The target is PTS mannose transporter subunit IIAB from an Erysipelotrichaceae bacterium.

Target sequence: MLITKESILLQCSITEKEQIIRSMAEHALQINRISEVEPFVQAVLHREAEFSTGVGYGIAIPHGKSHVVKEAFVLFCRVEHVDWTSLDGTDVDMIFMIGVPEVDSSNEHLKILALLSRKLMKDEFRQALRVAGSEDEVMDVLAKWEII

Starting binder sequence: SMSLKELIELLRKVVRRILRKNKEGRKVFEELEELVEEFEETEDEEEKDELIDEIIDKGEELMEYILQSIDLLLLILAIRIRVEKRREQ

Predicted starting complex, target first:
Amino acid sequence: MLITKESILLQCSITEKEQIIRSMAEHALQINRISEVEPFVQAVLHREAEFSTGVGYGIAIPHGKSHVVKEAFVLFCRVEHVDWTSLDGTDVDMIFMIGVPEVDSSNEHLKILALLSRKLMKDEFRQALRVAGSEDEVMDVLAKWEII
Amino acid sequence: SMSLKELIELLRKVVRRILRKNKEGRKVFEELEELVEEFEETEDEEEKDELIDEIIDKGEELMEYILQSIDLLLLILAIRIRVEKRREQ
Repeated sequence: MLITKESILLQCSITEKEQIIRSMAEHALQINRISEVEPFVQAVLHREAEFSTGVGYGIAIPHGKSHVVKEAFVLFCRVEHVDWTSLDGTDVDMIFMIGVPEVDSSNEHLKILALLSRKLMKDEFRQALRVAGSEDEVMDVLAKWEII
Repeated sequence: SMSLKELIELLRKVVRRILRKNKEGRKVFEELEELVEEFEETEDEEEKDELIDEIIDKGEELMEYILQSIDLLLLILAIRIRVEKRREQ
């Protein structure tokens, strides 16, 4: 499963973009999605430097392709109004981090991102993700909205 | 912060990067760009409507050559959000 309860991070008090990216990468290591933190963090920061992954509605999608990624993965993290230098100039409070291996992998993360992108246009979906009180509740929201 | 025009230019650059090694896809994309230029230069509303139909048809043809990428999906989302916010005005 590309997204499980382990993919969901609801207790993040970090308020700076690069520290959040590092914290999420450390979690990816802890749940065995990557083999090393630093190469993945550098891949994500390198991509972020091209143009911000903050797309609006409080959403950022940091991502990186790296040899340390074992299988493509998605992490969801809630944060408190972080400056992501977003494309529309607004702060971020929801982050979907995507890791991609350098060798050929499935496209399941792209299918999930495409579905997610359509649902994120709905206020009800965004609000449900923001108010969910537990990782189980986030998983229930994702299932109800047919992301998983 | 990027304007909608700048976001569209960034999208064009990402599409060109995806199509770098696909001659047929690049040709389709160039034809689409020519139709968009024609639409921007034309003032007659009936001709604009015809060009919109051609742009949509060419866009559908282009889809056969574009591999989905995280950046393509991300920019489409950013543009959708910007357009939706304009409509709320």

Every structure described, and every rise, fall or lack of change in binding, is a computational estimate rather than a measurement.

The first round edits the starting binder, which serves as the template until a design surpasses it. After A78->W, the binder is predicted to hold the target far more loosely than the template does. Binder A78, in helix 4, rests against target V55. Tryptophan keeps that contact and reaches target L87, but binder L7, D71 and L73 lose their contacts with target L87, F51 and A114, respectively. The large ring probably displaces its neighbors.

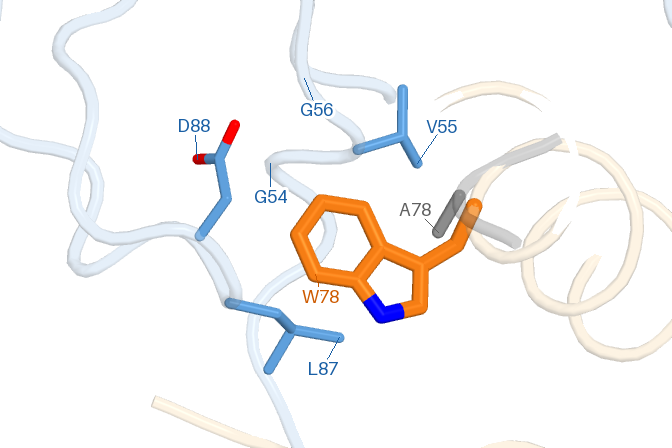
A78->W near target V55 and L87, with the old side chain in gray, the new one in orange and target residues in blue. The close-ups each come from a single predicted structure, whose polar contacts are dashed; only those that persist from model to model count as bonds in the text.

E88->M, placed in the template, leaves predicted binding about where it was. Glutamate and methionine alike only graze target Y57 from this position in helix 4, so the added hydrophobicity seems to find little use. The edit is set aside.

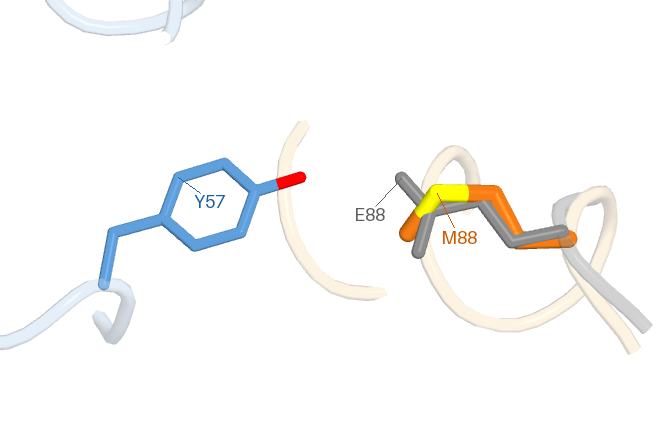
E88->M beside target Y57.

The variant combining L73->P, L75->F and A78->K shows a large loss of predicted affinity. In the template, these helix 4 residues meet nonpolar parts of the target: L73 touches L110, L113 and A114, L75 touches F51, and A78 touches V55. The variant cannot be placed reliably on the target. Proline may disrupt the helix and lysine may bury a charge, but the effects cannot be separated.

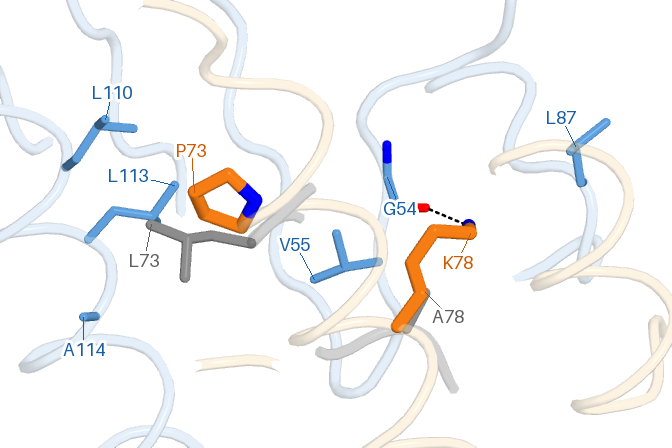
L73->P and A78->K with target V55, L110, L113 and A114.

Once L10->K is introduced in helix 1, the modelled interaction persists essentially unaltered. Lysine lies against target F51 as leucine does, presumably using the hydrocarbon stretch of its side chain. The template keeps L10.

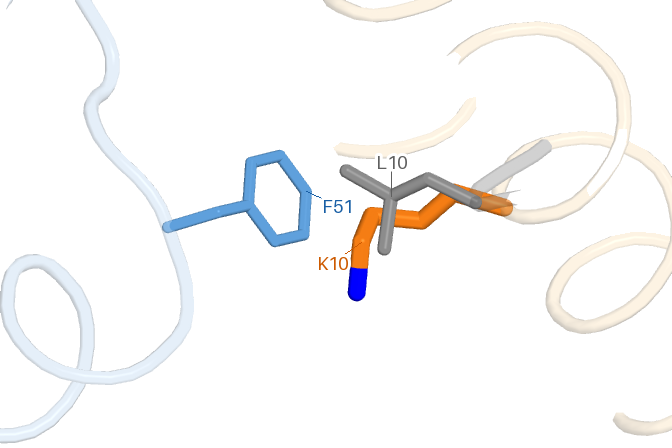
L10->K beside target F51.

For the binder carrying D71->F, L77->H and I81->A, predicted association is strongly disfavored relative to the template. Binder D71 normally forms a salt bridge with target R47 and a hydrogen bond with target H63, while L77 and I81 cover the target surface around V55 and M121. No trustworthy arrangement of the complex emerges. Polar pairing and nonpolar coverage are altered together, so no single edit can be blamed.

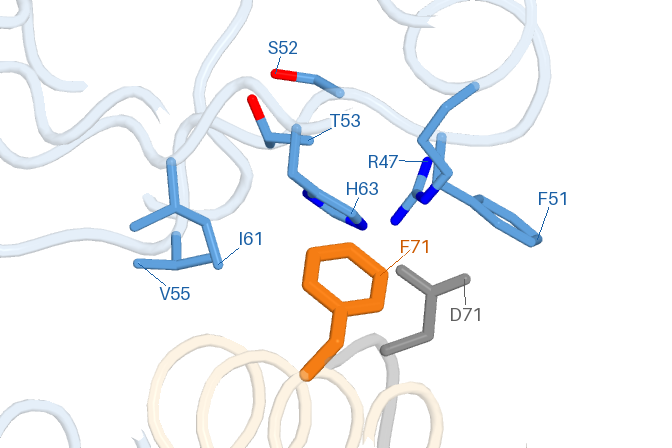
D71->F among target R47, F51 and H63.

After R80->Q in helix 4, the binder is expected to hold the target about as tightly as the template does. Glutamine retains the contact with target M121 and removes a positive charge close to target R118. Binder helix 3 gains contacts while I81 loses touch with target M121. Relieving the repulsion apparently does not suffice, and R80 stays.

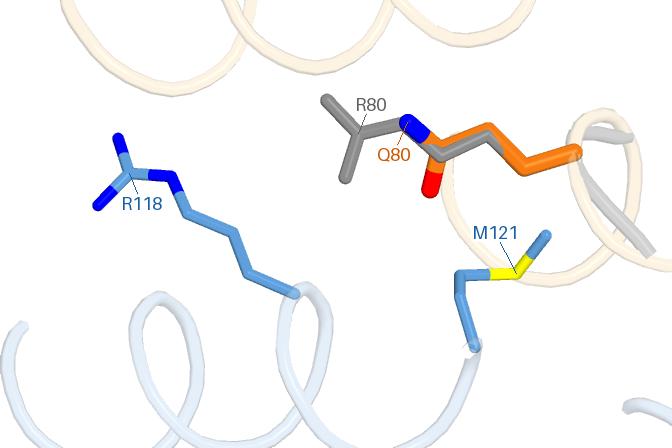
R80->Q near target R118 and M121.

E60->D, E64->D and I66->V, placed together in the template, shift predicted binding favorably. Neither glutamate, both in helix 3, has a steady partner, whereas both aspartates form salt bridges with target R118, and D60 adds a hydrogen bond involving the backbone. Binder M63 also settles against target S117 and R118. Loop position 66 has no steady target contact before or after. Shorter acids plausibly let the helix approach the arginine, though no edit is tested alone. All three enter the template.

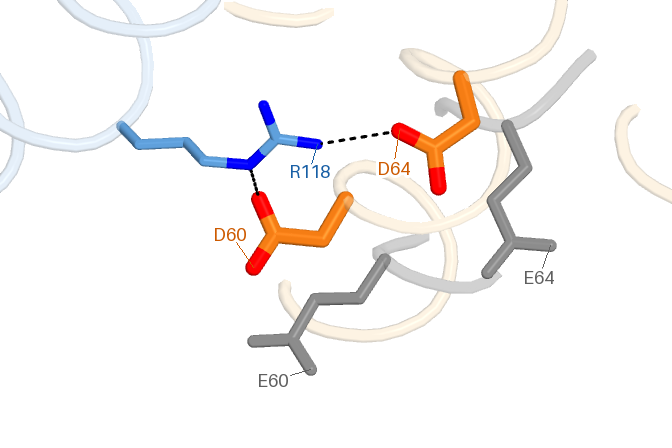
E60->D and E64->D around target R118, with the old binder laid onto the new pose.

The E84->Q variant gains predicted affinity. Glutamate at this helix 4 position simply leans on target M121. Glutamine keeps that contact and adds hydrogen bonds to target Y57 and the backbone of M121. An amide can donate hydrogen bonds as well as accept them, which a charged carboxylate cannot, and this likely explains the gain. Q84 is carried forward.

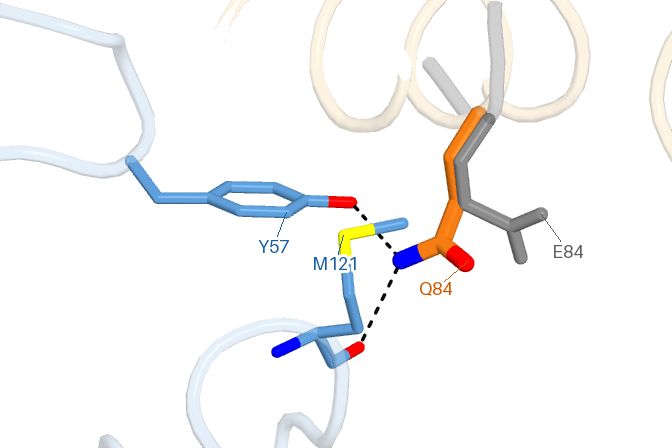
E84->Q with target Y57 and M121.

Once D71->L is introduced, the computed interaction remains about as strong. Leucine gives up the salt bridge to target R47 and the hydrogen bond to target H63, but still touches target F51 and no longer sets a negative charge near target E50. These effects may cancel, a reminder that a salt bridge need not be indispensable. The template keeps D71.

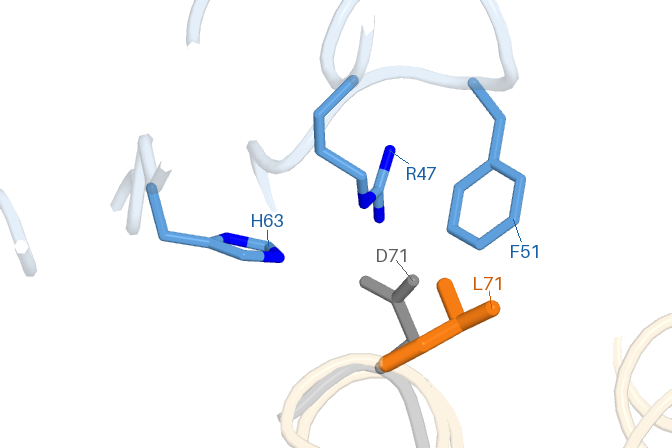
D71->L among target R47, F51 and H63.

For the binder carrying I56->L, D60->Y and R80->D, modelled association is much less favorable than for the template. In helix 3, position 56 loses its contact with target M121 and position 60 its hold on target R118. The salt bridge from binder D64 disappears too. D80 still touches target M121 but forms no replacement bridge to R118. Release of helix 3 is a plausible cause, although the edits are not isolated.

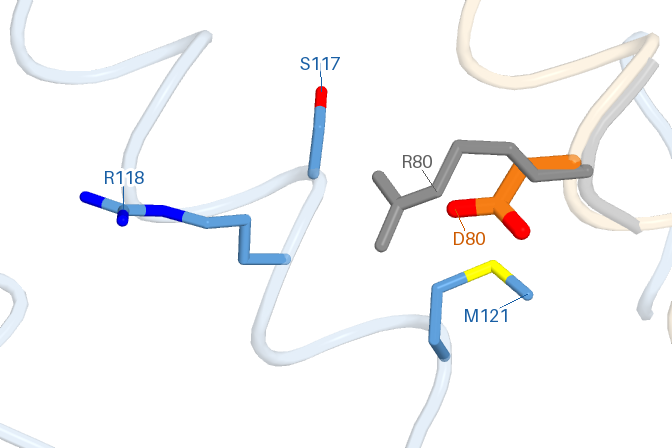
R80->D near target S117, R118 and M121.

After R80->Y, the binder is predicted to hold the target more loosely than the template does. Tyrosine touches target M121 as arginine does, but binder I56 loses that same partner, and binder M63 and D64 let go of target R118. New contacts from binder M63 and L67 appear not to compensate. The rigid ring may crowd helix 3.

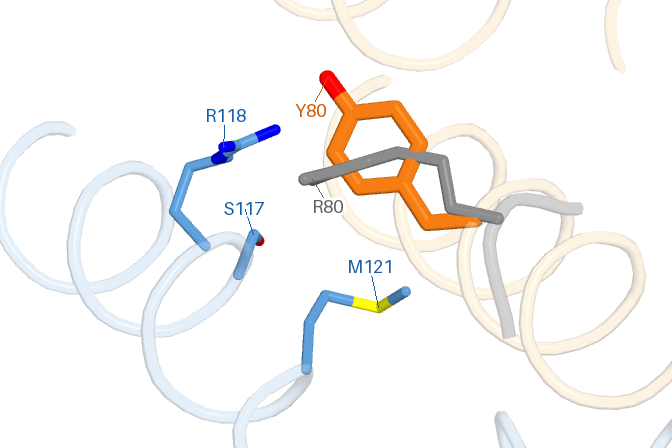
R80->Y near target S117, R118 and M121.

I81->D, placed in the template, shifts predicted binding sharply for the worse. Isoleucine, in helix 4, covers target V55, G56 and Y57. Aspartate gains a backbone hydrogen bond with Y57, but leaves V55 and brings its charge close to target D88. The salt bridge from binder D60 to target R118 also breaks. Lost nonpolar contact and repulsion probably outweigh the new bond.

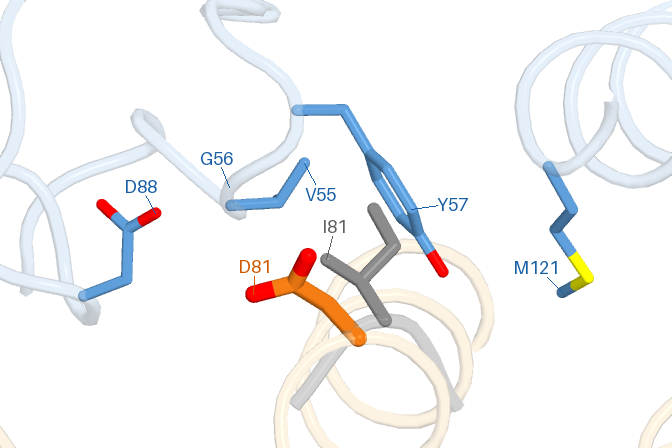
I81->D among target V55, G56, Y57 and D88.

The variant with L74->M, L77->N and I81->V loses much of its predicted affinity. In helix 4, methionine extends the contacts of L74 from target T53 and V55 to F51 and I61, and asparagine hydrogen-bonds to target S117. Yet positions 77 and 81 both withdraw from target V55. Uncovering that valine may cost more than the new contacts return, though the individual contributions are unknown.

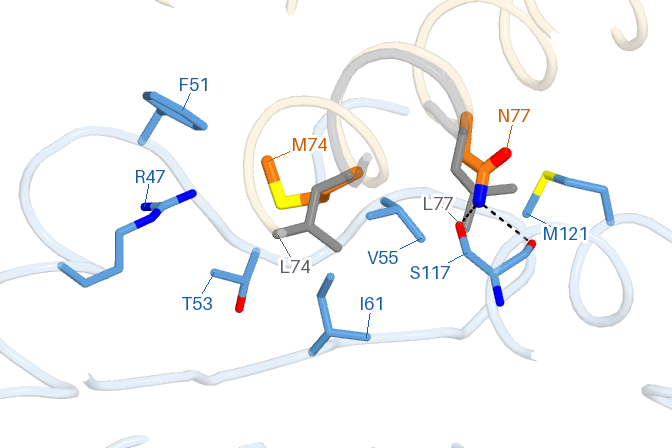
L74->M and L77->N with target F51, V55, I61 and S117.

Once R82->N is introduced, the modelled interaction weakens. Arginine reaches from helix 4 to a target loop, hydrogen-bonding to the backbone of L87 and lying against D88. Asparagine makes no lasting contact, presumably because it is too short to span the gap.

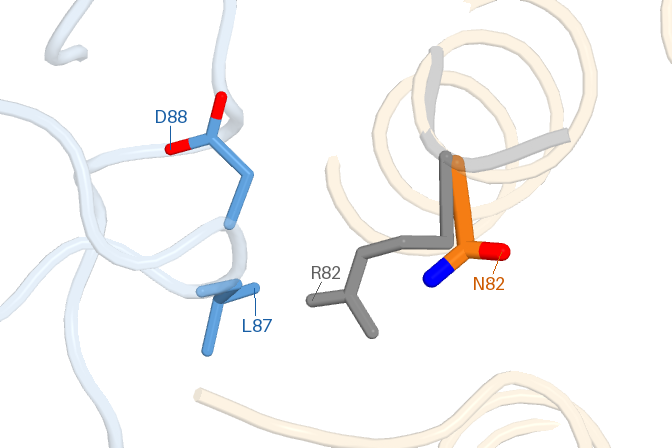
R82->N near target L87 and D88.

For the binder carrying L77->K, association is computed to be strongly disfavored relative to the template. Lysine preserves the contacts of leucine with target S117 and M121, but loses V55 and places a positive charge near target R118. Binder I56, D60 and M63 lose contacts as well. This position appears to need an uncharged, nonpolar side chain.

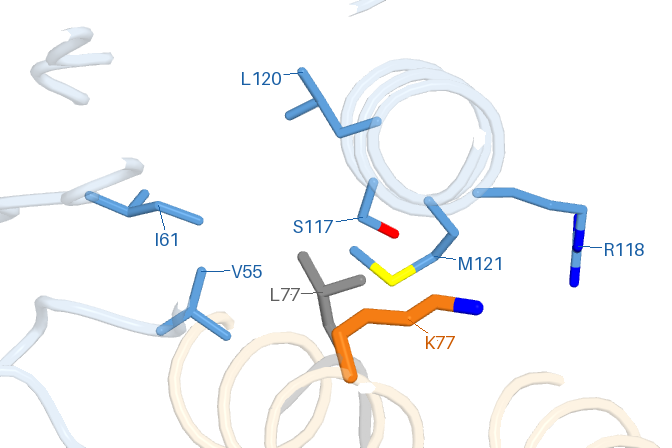
L77->K among target V55, S117, R118 and M121.

After V14->I, the binder is expected to hold the target more tightly than the template does. Valine, in helix 1, touches target F51 in the starting design but no longer does so steadily in the template. Isoleucine restores the contact, its extra carbon probably closing a small gap beside the ring. I14 joins the template.

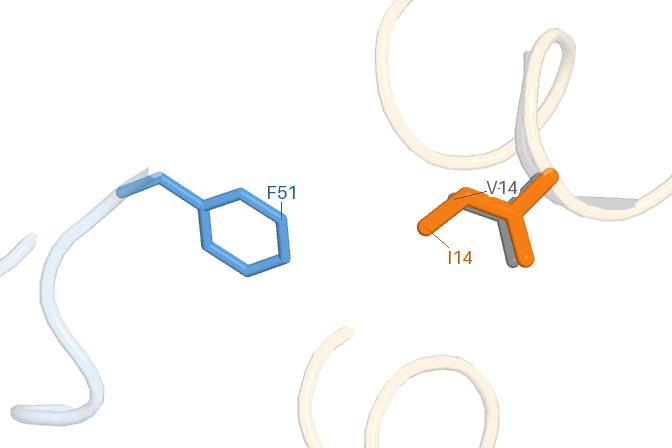
V14->I beside target F51.

R80->M, placed in the template, moves predicted binding in a favorable direction. Methionine keeps the contact with target M121, while binder L67 gains a backbone hydrogen bond with target N107 and a contact with K111, and binder L73 meets target L110. Since glutamine and tyrosine also remove the charge without benefit, the likely advantage is a side chain that is both nonpolar and flexible. M80 is carried forward.

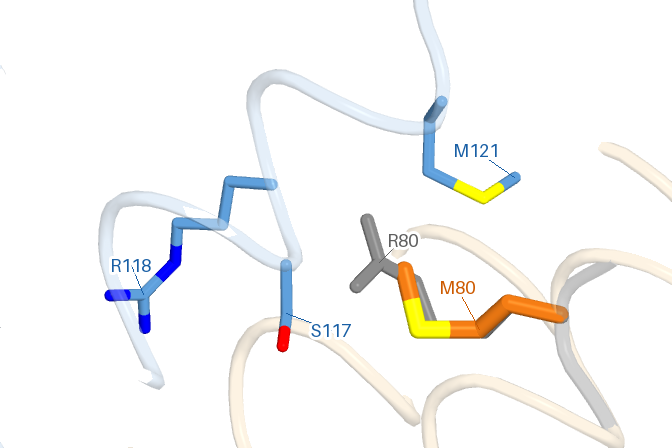
R80->M near target S117, R118 and M121.

The M80->T variant shows a loss of predicted affinity. Threonine still touches target M121, but the hydrogen bond between binder L67 and target N107 disappears. A short, branched, polar side chain may fill the space less well, although the local contacts alone do not explain the difference. The template keeps M80.

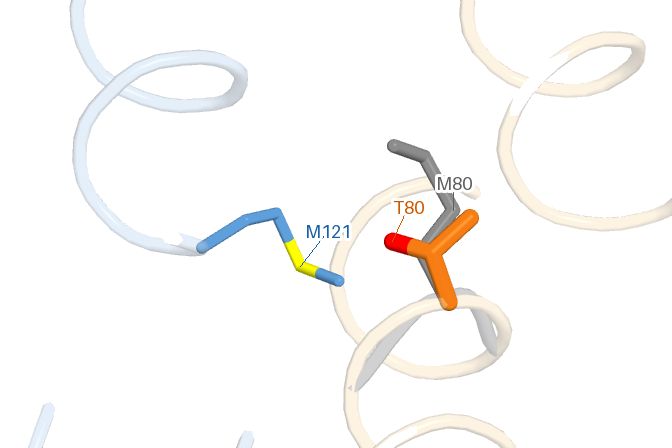
M80->T beside target M121.

The best design overall carries V14->I, E60->D, E64->D, I66->V, R80->M and E84->Q. It is predicted to bind far better than the starting binder, and its interface is modelled with confidence.

Final binder sequence: SMSLKELIELLRKIVRRILRKNKEGRKVFEELEELVEEFEETEDEEEKDELIDEIIDKGDELMDYVLQSIDLLLLILAIMIRVQKRREQ

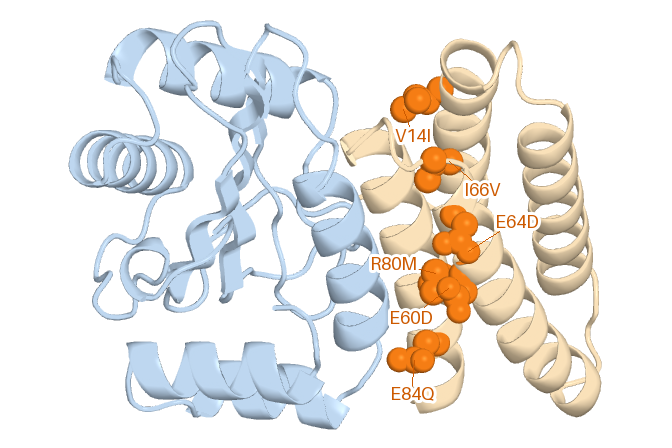
The whole final complex, with the target in pale blue, the binder in pale orange and the side chains that differ from the start as orange spheres.

Against this target, the predictions favor a nonpolar face on binder helix 4. I70 and L73 meet the target helix bearing L110 and L113, while L74, L77, a small A78 and I81 surround target V55. Target F51 takes binder L75 and, from helix 1, L10 and I14, with isoleucine preferred to valine at 14. Beside target M121, flexible methionine is the best residue tried at binder position 80.

Around this core, the predictions favor polar groups of suitable reach: aspartates at binder positions 60 and 64 for target R118 (supported only as part of a combined change), glutamine at 84 for target Y57 and the M121 backbone, and a long arginine at 82 for the L87 backbone. Binder positions 10, 71 and 88 each tolerate the one substitution tested alone there. The predictions argue against a bulky ring at 78 or 80, threonine at 80, a positive charge at 77 near target R118, and a negative charge at 81 near target D88.